A minibinder for an HD domain protein, round by round

The target is an HD domain-containing protein from Actinomycetota, and the sequence used may be just one domain of it. The site combines a helix near its N-terminus, the loop that follows, and a later acidic stretch running from a loop into another helix.

Target sequence: MALDDLERVAQQLAARAHPEQRYGAHPYTHHLAAVRAQLAAYGFDGEVAVAAWLHDVVEDTEVGIEDIRAEFGEVVARLVWAVTGIGPDRPARNQDAYTKIRAYPRAVVLKLADRIANMEAAAADNPGLWEMYRREYPQFRGSLESLLPGEPAVASMWQHLDDLYQDTTGR

Starting binder, 73 residues: MAIPIKLARMALERSRKFTGEQRAEAERLIREAERKMANGESVSSVLDALDAAFDALFRYYRENGESLRGLFR

A model of the two together, with the target as the first chain:
């Protein structure tokens, strides 16, 4: 199956696996579309774009990572798994994801796109989440900034996040 | 396509209130998507059939007053 076809399947799966799930005032698919748009803005497509639609399916549903591997292939499954934090609380889940992303550095692209989308939405609509992401940012950056050091698009994504982090106008 | 078909079948299986007619219609719609997939029809054709199945399933849930929250958790 071609990657464009896989992306269409992933998008439909995401739309149907999260029924009535919300992201602020929007259907949850609005957030996923924002993540996909961030990837496109920085020139990313293919398996990472497929993974963007699926990146919370394993965490939020009974769909398992082996299901993702069987339908979408090994690379998509590894990307989704790397960003799926496992643990009893948010700090433990964050650390688990950072460890897995360091072991599979391509996944940092997906994590950065997701964080940009989340911080932009929080800056607009959710002061509590905005403060949480700002408090997390030093550890987030310190854990992941060394990955893919020769990739200009990744450097641009870090600059985007640094600008969001330093922006005090909407808080 | 296998994961969306699995989810549609889970939704059908997990309803407490579907009438026999609702179950028969939902089963028919899911089987149509399975048939299209098995026959090698286009991704768009299979996705359209799956959309029809999900639209019917979720409509029946709402008509019967059954919650969709956590359906696939």
């Amino acid at each position: 199956m071609a990657l464009d076809d896989l992306e269409r399947v992933a998008q439909q799966l995401a739309a149907r696996a999260h029924p009535e799930q919300r992201y602020g005032a929007h259907p949850y698919t609005h957030h996923l579309a924002a993540v996909r748009a961030q990837l496109a803005a920085y020139g990313f497509d293919g398996e990472v774009a497929v993974a963007a639609w699926l990146h919370d399916v394993v965490e939020d549903t009974e769909v398992g990572i082996e299901d993702i591997r069987a339908e979408f292939g090994e690379v998509v499954a590894r990307l989704v798994w790397a960003v799926t934090g496992i643990g009893p609380d948010r700090p433990a889940r964050n650390q688990d994801a950072y460890t897995k992303i360091r072991a599979y550095p391509r996944a940092v692209v997906l994590k950065l796109a997701d964080r940009i989308a989340n911080m932009e939405a929080a800056a607009a609509d959710n002061p509590g989440l905005w403060e949480m992401y700002r408090r997390e940012y030093p550890q987030f950056r310190g854990s992941l900034e060394s990955l893919l050091p020769g990739e200009p698009a990744v450097a641009s994504m870090w600059q985007h996040l640094d600008d969001l982090y330093q922006d005090t106008t909407g808080r | 396509m296998a994961i969306p078909i699995k989810l549609a079948r889970m939704a059908l299986e997990r309803s407490r209130k579907f009438t026999g007619e609702q179950r028969a219609e939902a089963e028919r719609l899911i089987r149509e998507a399975e048939r299209k997939m098995a026959n090698g029809e286009s991704v768009s054709s299979v996705l359209d059939a799956l959309d029809a199945a999900f639209d019917a399933l979720f409509r029946y849930y709402r008509e019967n007053g059954e919650s969709l929250r956590g359906l696939f958790r």

All structures were computed, and whether binding went up or down was a prediction that no experiment checked.

In the starting model, the binder's first helix set Ile3 among the target's Leu13, Val63, Asp67, Ile68 and Glu71, while its Lys6 and Arg14 formed salt bridges with Asp67 and Glu62. Its third helix ran along the target from Asp5 to Pro19, and its tail lay over Ala17, Pro19 and Glu20. Each round altered the current lead, the best design up to that point.

The first round changed the binder's leucine 47 to tyrosine, and predicted affinity fell sharply. Leu47, in the third helix, had rested against the target's Arg8, Val9 and Gln12, with a backbone hydrogen bond involving Gln12. The variant could not be placed reliably on the target. A long, rigid ring may not fit where the two helices meet, although without a dependable model that is only an inference.

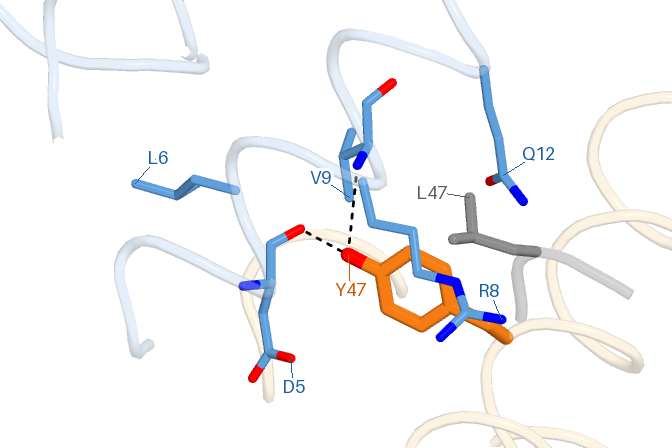
Leucine 47 to tyrosine near the target's Arg8, Val9 and Gln12, with the old side chain gray, the new one orange and target residues blue. These views use one predicted model apiece and draw its polar contacts as dashes; a bond that most other predictions lack is treated as absent in the text.

Round two changed alanine 2 to proline, which was predicted to boost binding. At the start of the first helix, Ala2 had made a backbone hydrogen bond to the target's Glu71. Proline, which has no amide hydrogen, leaned against Glu71 instead. The binder's Leu7 also shifted from Leu13 to Val63, Asp51 settled against Gln12, and Phe58 reached Arg16. Proline is well tolerated at the beginning of a helix, and these small adjustments may have helped. This design became the current lead.

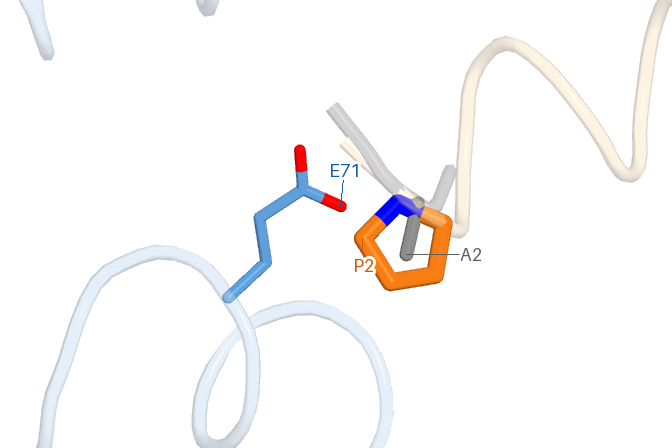
Alanine 2 to proline, beside the target's Glu71.

Round three combined isoleucine 3 to tyrosine with arginine 73 to lysine, giving a much poorer predicted binder. Ile3 had occupied the largely hydrophobic patch around the target's Leu13, Val63 and Ile68, and the terminal Arg73 had touched Asp60. No trustworthy arrangement of the complex emerged. Crowding by tyrosine is plausible, but the effects of the two substitutions cannot be separated.

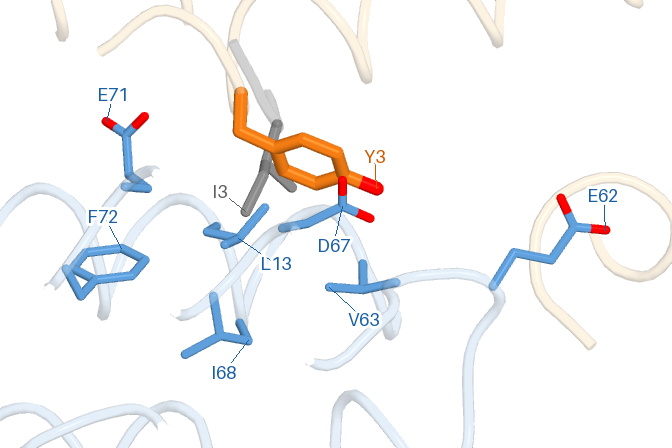
Isoleucine 3 to tyrosine, among the target's Leu13, Val63, Asp67, Ile68 and Glu71.

In round four, phenylalanine 72 to tyrosine was predicted to diminish binding greatly. In the binder's tail, Phe72 had covered the target's Ala17, Pro19 and Thr61, and its main chain had hydrogen-bonded to that of Glu62. Tyrosine adds only a hydroxyl, yet the binder's position became uncertain, leaving no contacts from which to explain the drop.

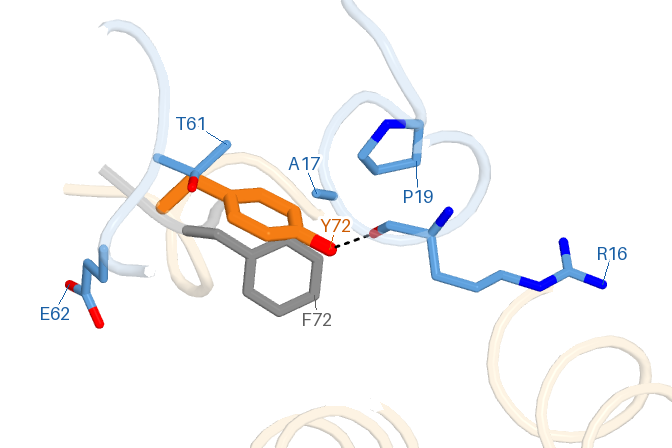
Phenylalanine 72 to tyrosine, with the target's Ala17, Pro19, Thr61 and Glu62.

With phenylalanine 58 to glutamate in round five, predicted affinity rose. Phe58, late in the third helix, had lain against the target's Arg16 and Pro19. Glutamate gave up that packing for a salt bridge with Arg16, and the binder's Arg69 gained a backbone hydrogen bond with Glu20. The binder's Met1, Pro2 and Asp51 lost their packing against Val9, Glu71 and Gln12, respectively. Charge pairing seems a workable alternative to a ring beside this arginine, and Glu58 was carried forward.

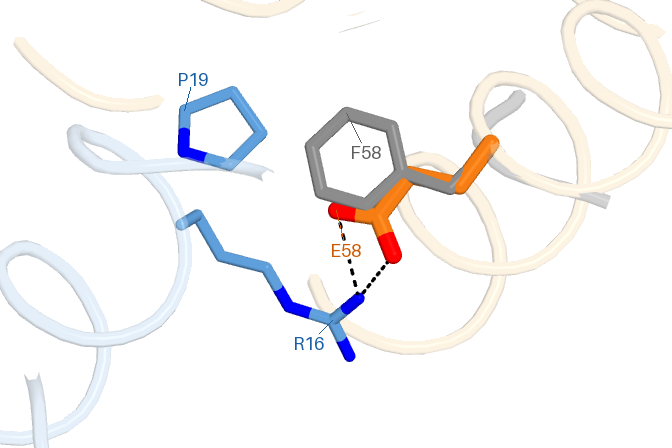
Phenylalanine 58 to glutamate, next to the target's Arg16 and Pro19.

Round six took arginine 73 to leucine, and predicted affinity dropped steeply. Leucine still touched the target's Asp60, but the main-chain hydrogen bond between the binder's Phe72 and Glu62 disappeared. The binder's Leu68 also left Glu20, which took a hydrogen bond from Ser67. A positive charge may help seat the tail on this acidic loop, though Arg73 had shown no salt bridge there.

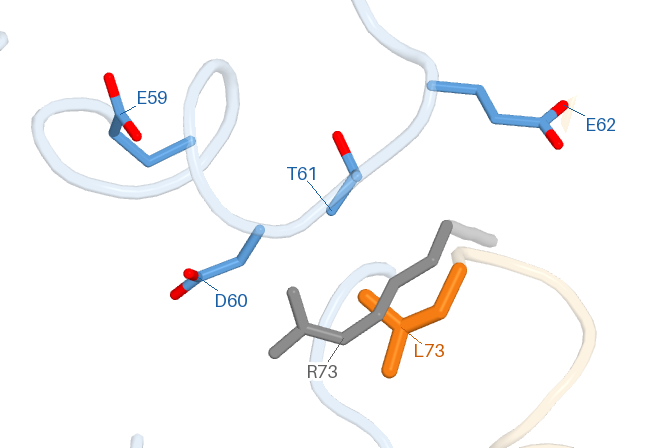
Arginine 73 to leucine, by the target's Asp60, Thr61 and Glu62.

Round seven tried phenylalanine 72 to tyrosine on the lead that now carried Glu58, and predicted binding was essentially unchanged. Tyrosine kept the contacts with the target's Ala17, Pro19 and Thr61 and the main-chain bond to Glu62. Elsewhere, the binder's Met1, Pro2 and Leu7 regained Val9, Glu71 and Leu13. The hydroxyl could apparently be accommodated, so the round four result may have reflected that particular background or uncertainty in the prediction. The lead kept Phe72.

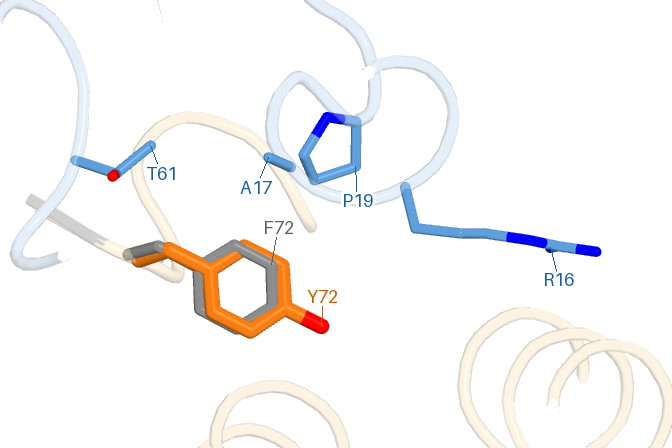
Phenylalanine 72 to tyrosine, shown against the target's Arg16, Ala17, Pro19 and Thr61.

Round eight paired aspartate 51 to alanine with phenylalanine 72 to tryptophan, and the result was a far poorer predicted binder. Asp51, in the third helix, had made a hydrogen bond to the target's Gln12 and a salt bridge with Arg16, whereas alanine only grazed Arg16. Tryptophan hydrogen-bonded to the backbone of Arg16 and kept Ala17, Thr61 and Glu62, but lost Pro19. Despite new contacts from the binder's Leu7 and Ser67, its Ile3, Lys6 and Met10 lost their contacts with Ile68, Asp67 and Glu62. The missing charge, the larger ring or both could have been responsible.

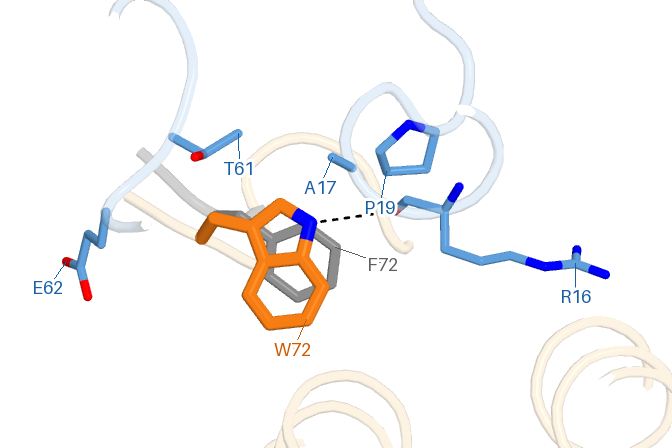
Phenylalanine 72 to tryptophan, near the target's Arg16, Ala17, Pro19, Thr61 and Glu62.

In round nine, proline 4 to lysine together with lysine 6 to leucine was predicted to diminish binding severely. Both sit in the first helix, where Pro4 had only brushed the target's Leu13 and Glu71, and Lys6 had paired with Asp67. The variant had no reliable placement. Leucine cannot form that salt bridge, and a lysine at position 4 might be repelled by the target's Arg16, but neither idea was tested alone.

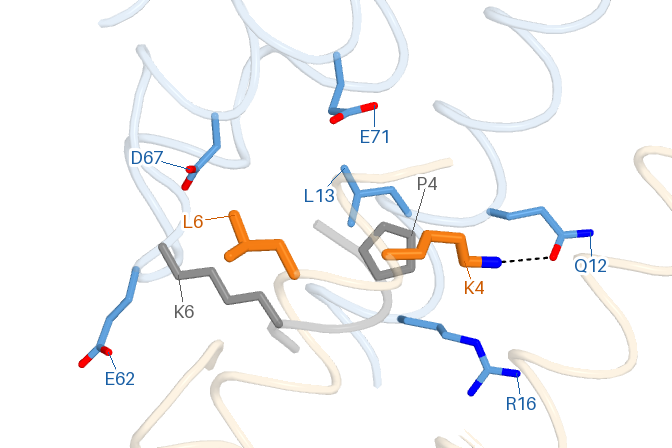
Proline 4 to lysine and lysine 6 to leucine, with the target's Leu13, Arg16, Asp67 and Glu71.

Round ten changed methionine 1 to glycine and proline 4 to methionine, yielding a better predicted binder. The binder's Met1 had no consistent contact in the current lead, while glycine made a backbone hydrogen bond to the target's Glu71. Met4 reached across Gln12, Leu13 and Arg16, a surface that proline had left almost unused and that should suit a flexible, uncharged side chain. The binder's Pro2 returned to Glu71 and Ile3 picked up the target's Phe72, though Asp51 lost its hydrogen bond to Gln12. Both substitutions were kept, and the credit cannot be divided between them.

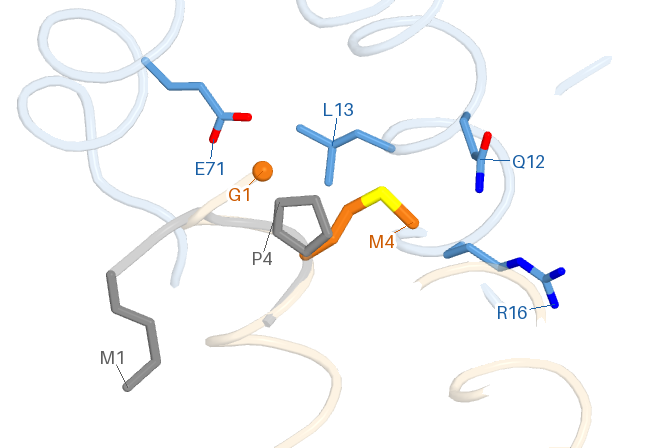
Methionine 1 to glycine and proline 4 to methionine, with the target's Gln12, Leu13, Arg16 and Glu71.

Predicted affinity fell in round eleven, which changed the binder's phenylalanine 72 to leucine. Leucine held on to the target's Pro19 and the main-chain bond with Glu62 but no longer reached Ala17 or Thr61. The binder's Leu68 came away from Glu20, and Arg69 traded its hydrogen bond there for simple contact. The smaller side chain probably could not span the surface that the ring had covered.

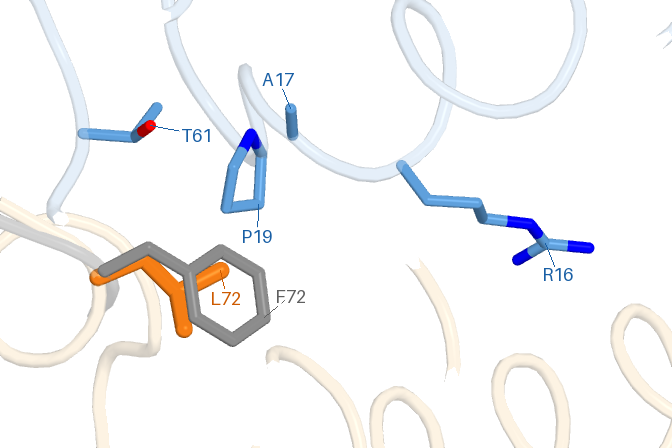
Phenylalanine 72 to leucine, beside the target's Ala17, Pro19 and Thr61.

Round twelve returned glutamate 58 to phenylalanine, with little effect on predicted affinity. The salt bridge with the target's Arg16 gave way to ring contacts with Arg16 and Pro19, and the binder's Arg69 lost its bond to Glu20. Glutamate's earlier advantage therefore seems to have depended on the rest of the design. The lead retained Glu58.

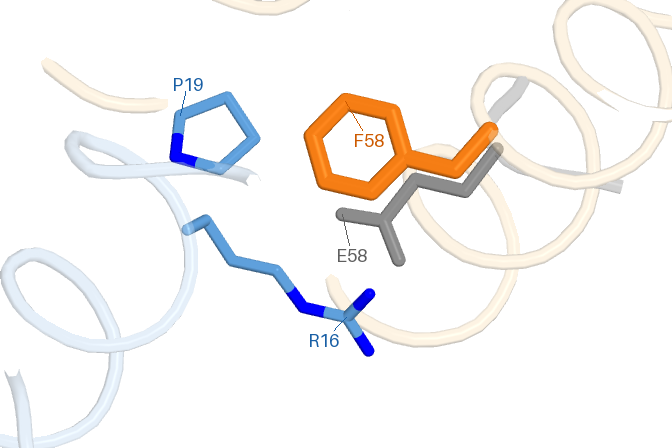
Glutamate 58 to phenylalanine, facing the target's Arg16 and Pro19.

In round thirteen, phenylalanine 72 to glycine was predicted to diminish binding. Glycine made only glancing contact with the target's Ala17, Asp60 and Thr61. The Pro19 contact and the main-chain bond to Glu62 were gone, and the binder's Leu68 again left Glu20. As with leucine, this suggested that the ring helped hold the tail in place.

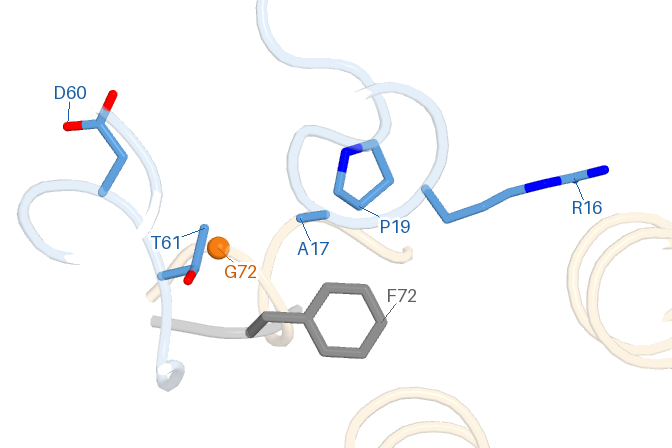
Phenylalanine 72 to glycine, with the target's Ala17, Pro19, Asp60 and Thr61.

Round fourteen, proline 2 to lysine, left predicted affinity about level. Proline's packing against the target's Glu71 was replaced by a backbone hydrogen bond like the one alanine had made, and the new charge formed no salt bridge. In this background the position did not seem to need proline, though the lead kept it.

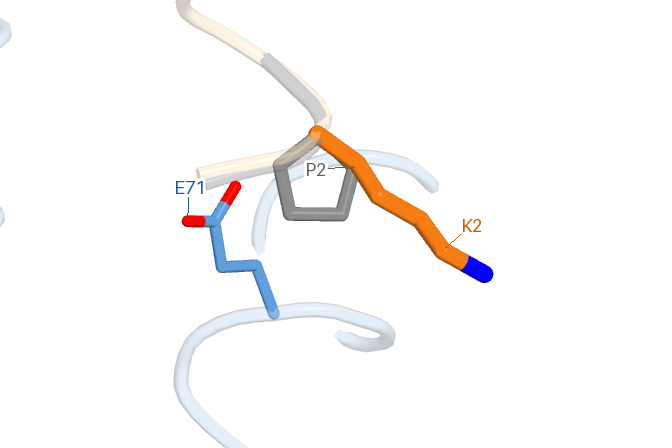
Proline 2 to lysine, next to the target's Glu71.

In round fifteen, methionine 10 to leucine gave a predicted binder about as good as the current lead. Met10, in the first helix, had rested on the target's Glu62, which the shorter leucine scarcely reached. That contact probably contributed little, and the substitution was not adopted.

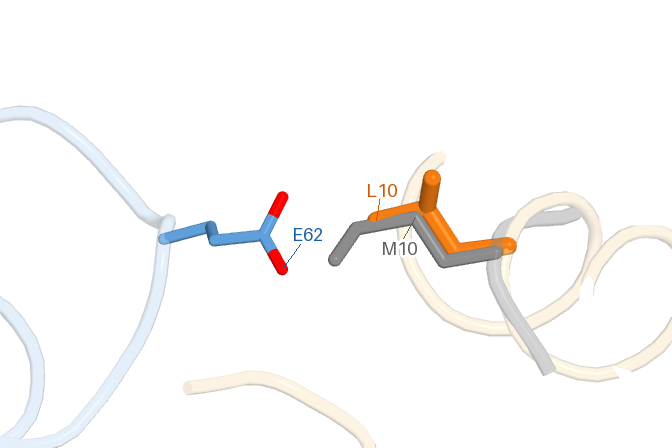
Methionine 10 to leucine, near the target's Glu62.

The best design overall came from round ten. It differed from the start by Gly1, Pro2, Met4 and Glu58, and was a far better predicted binder, with a confidently modelled interface.

Final binder: GPIMIKLARMALERSRKFTGEQRAEAERLIREAERKMANGESVSSVLDALDAAFDALERYYRENGESLRGLFR

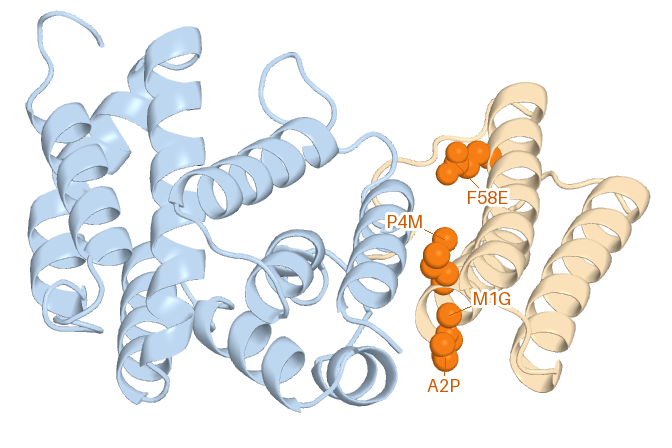
The final complex, with the target pale blue, the binder pale orange and the side chains that differ from the start as orange spheres.

Against this target, the predictions favor aliphatic side chains where the helices meet: the binder's Ile3 among Leu13, Val63 and Ile68, and Leu47 against Arg8, Val9 and Gln12. They also favor Met4 across Gln12, Leu13 and Arg16, though it was only tested together with Gly1. In the tail they prefer a phenylalanine-sized ring at position 72, spanning the target's Ala17, Pro19 and Thr61 with its main chain bonded to Glu62, followed by Arg73 beside Asp60. The best model also matched charges, with the binder's Asp51, Asp55 and Glu58 around Arg16, Lys6 at Asp67 and Arg14 at Glu62. Positions 2, 10 and 58 allowed some choice.

The predictions argue against tyrosine at 47, leucine or glycine at 72, and leucine at 73, while tyrosine at 72 was at best neutral. Tyrosine at 3, lysine at 4, leucine at 6, alanine at 51, tryptophan at 72 and lysine at 73 all deserve caution, but each was seen only alongside another substitution.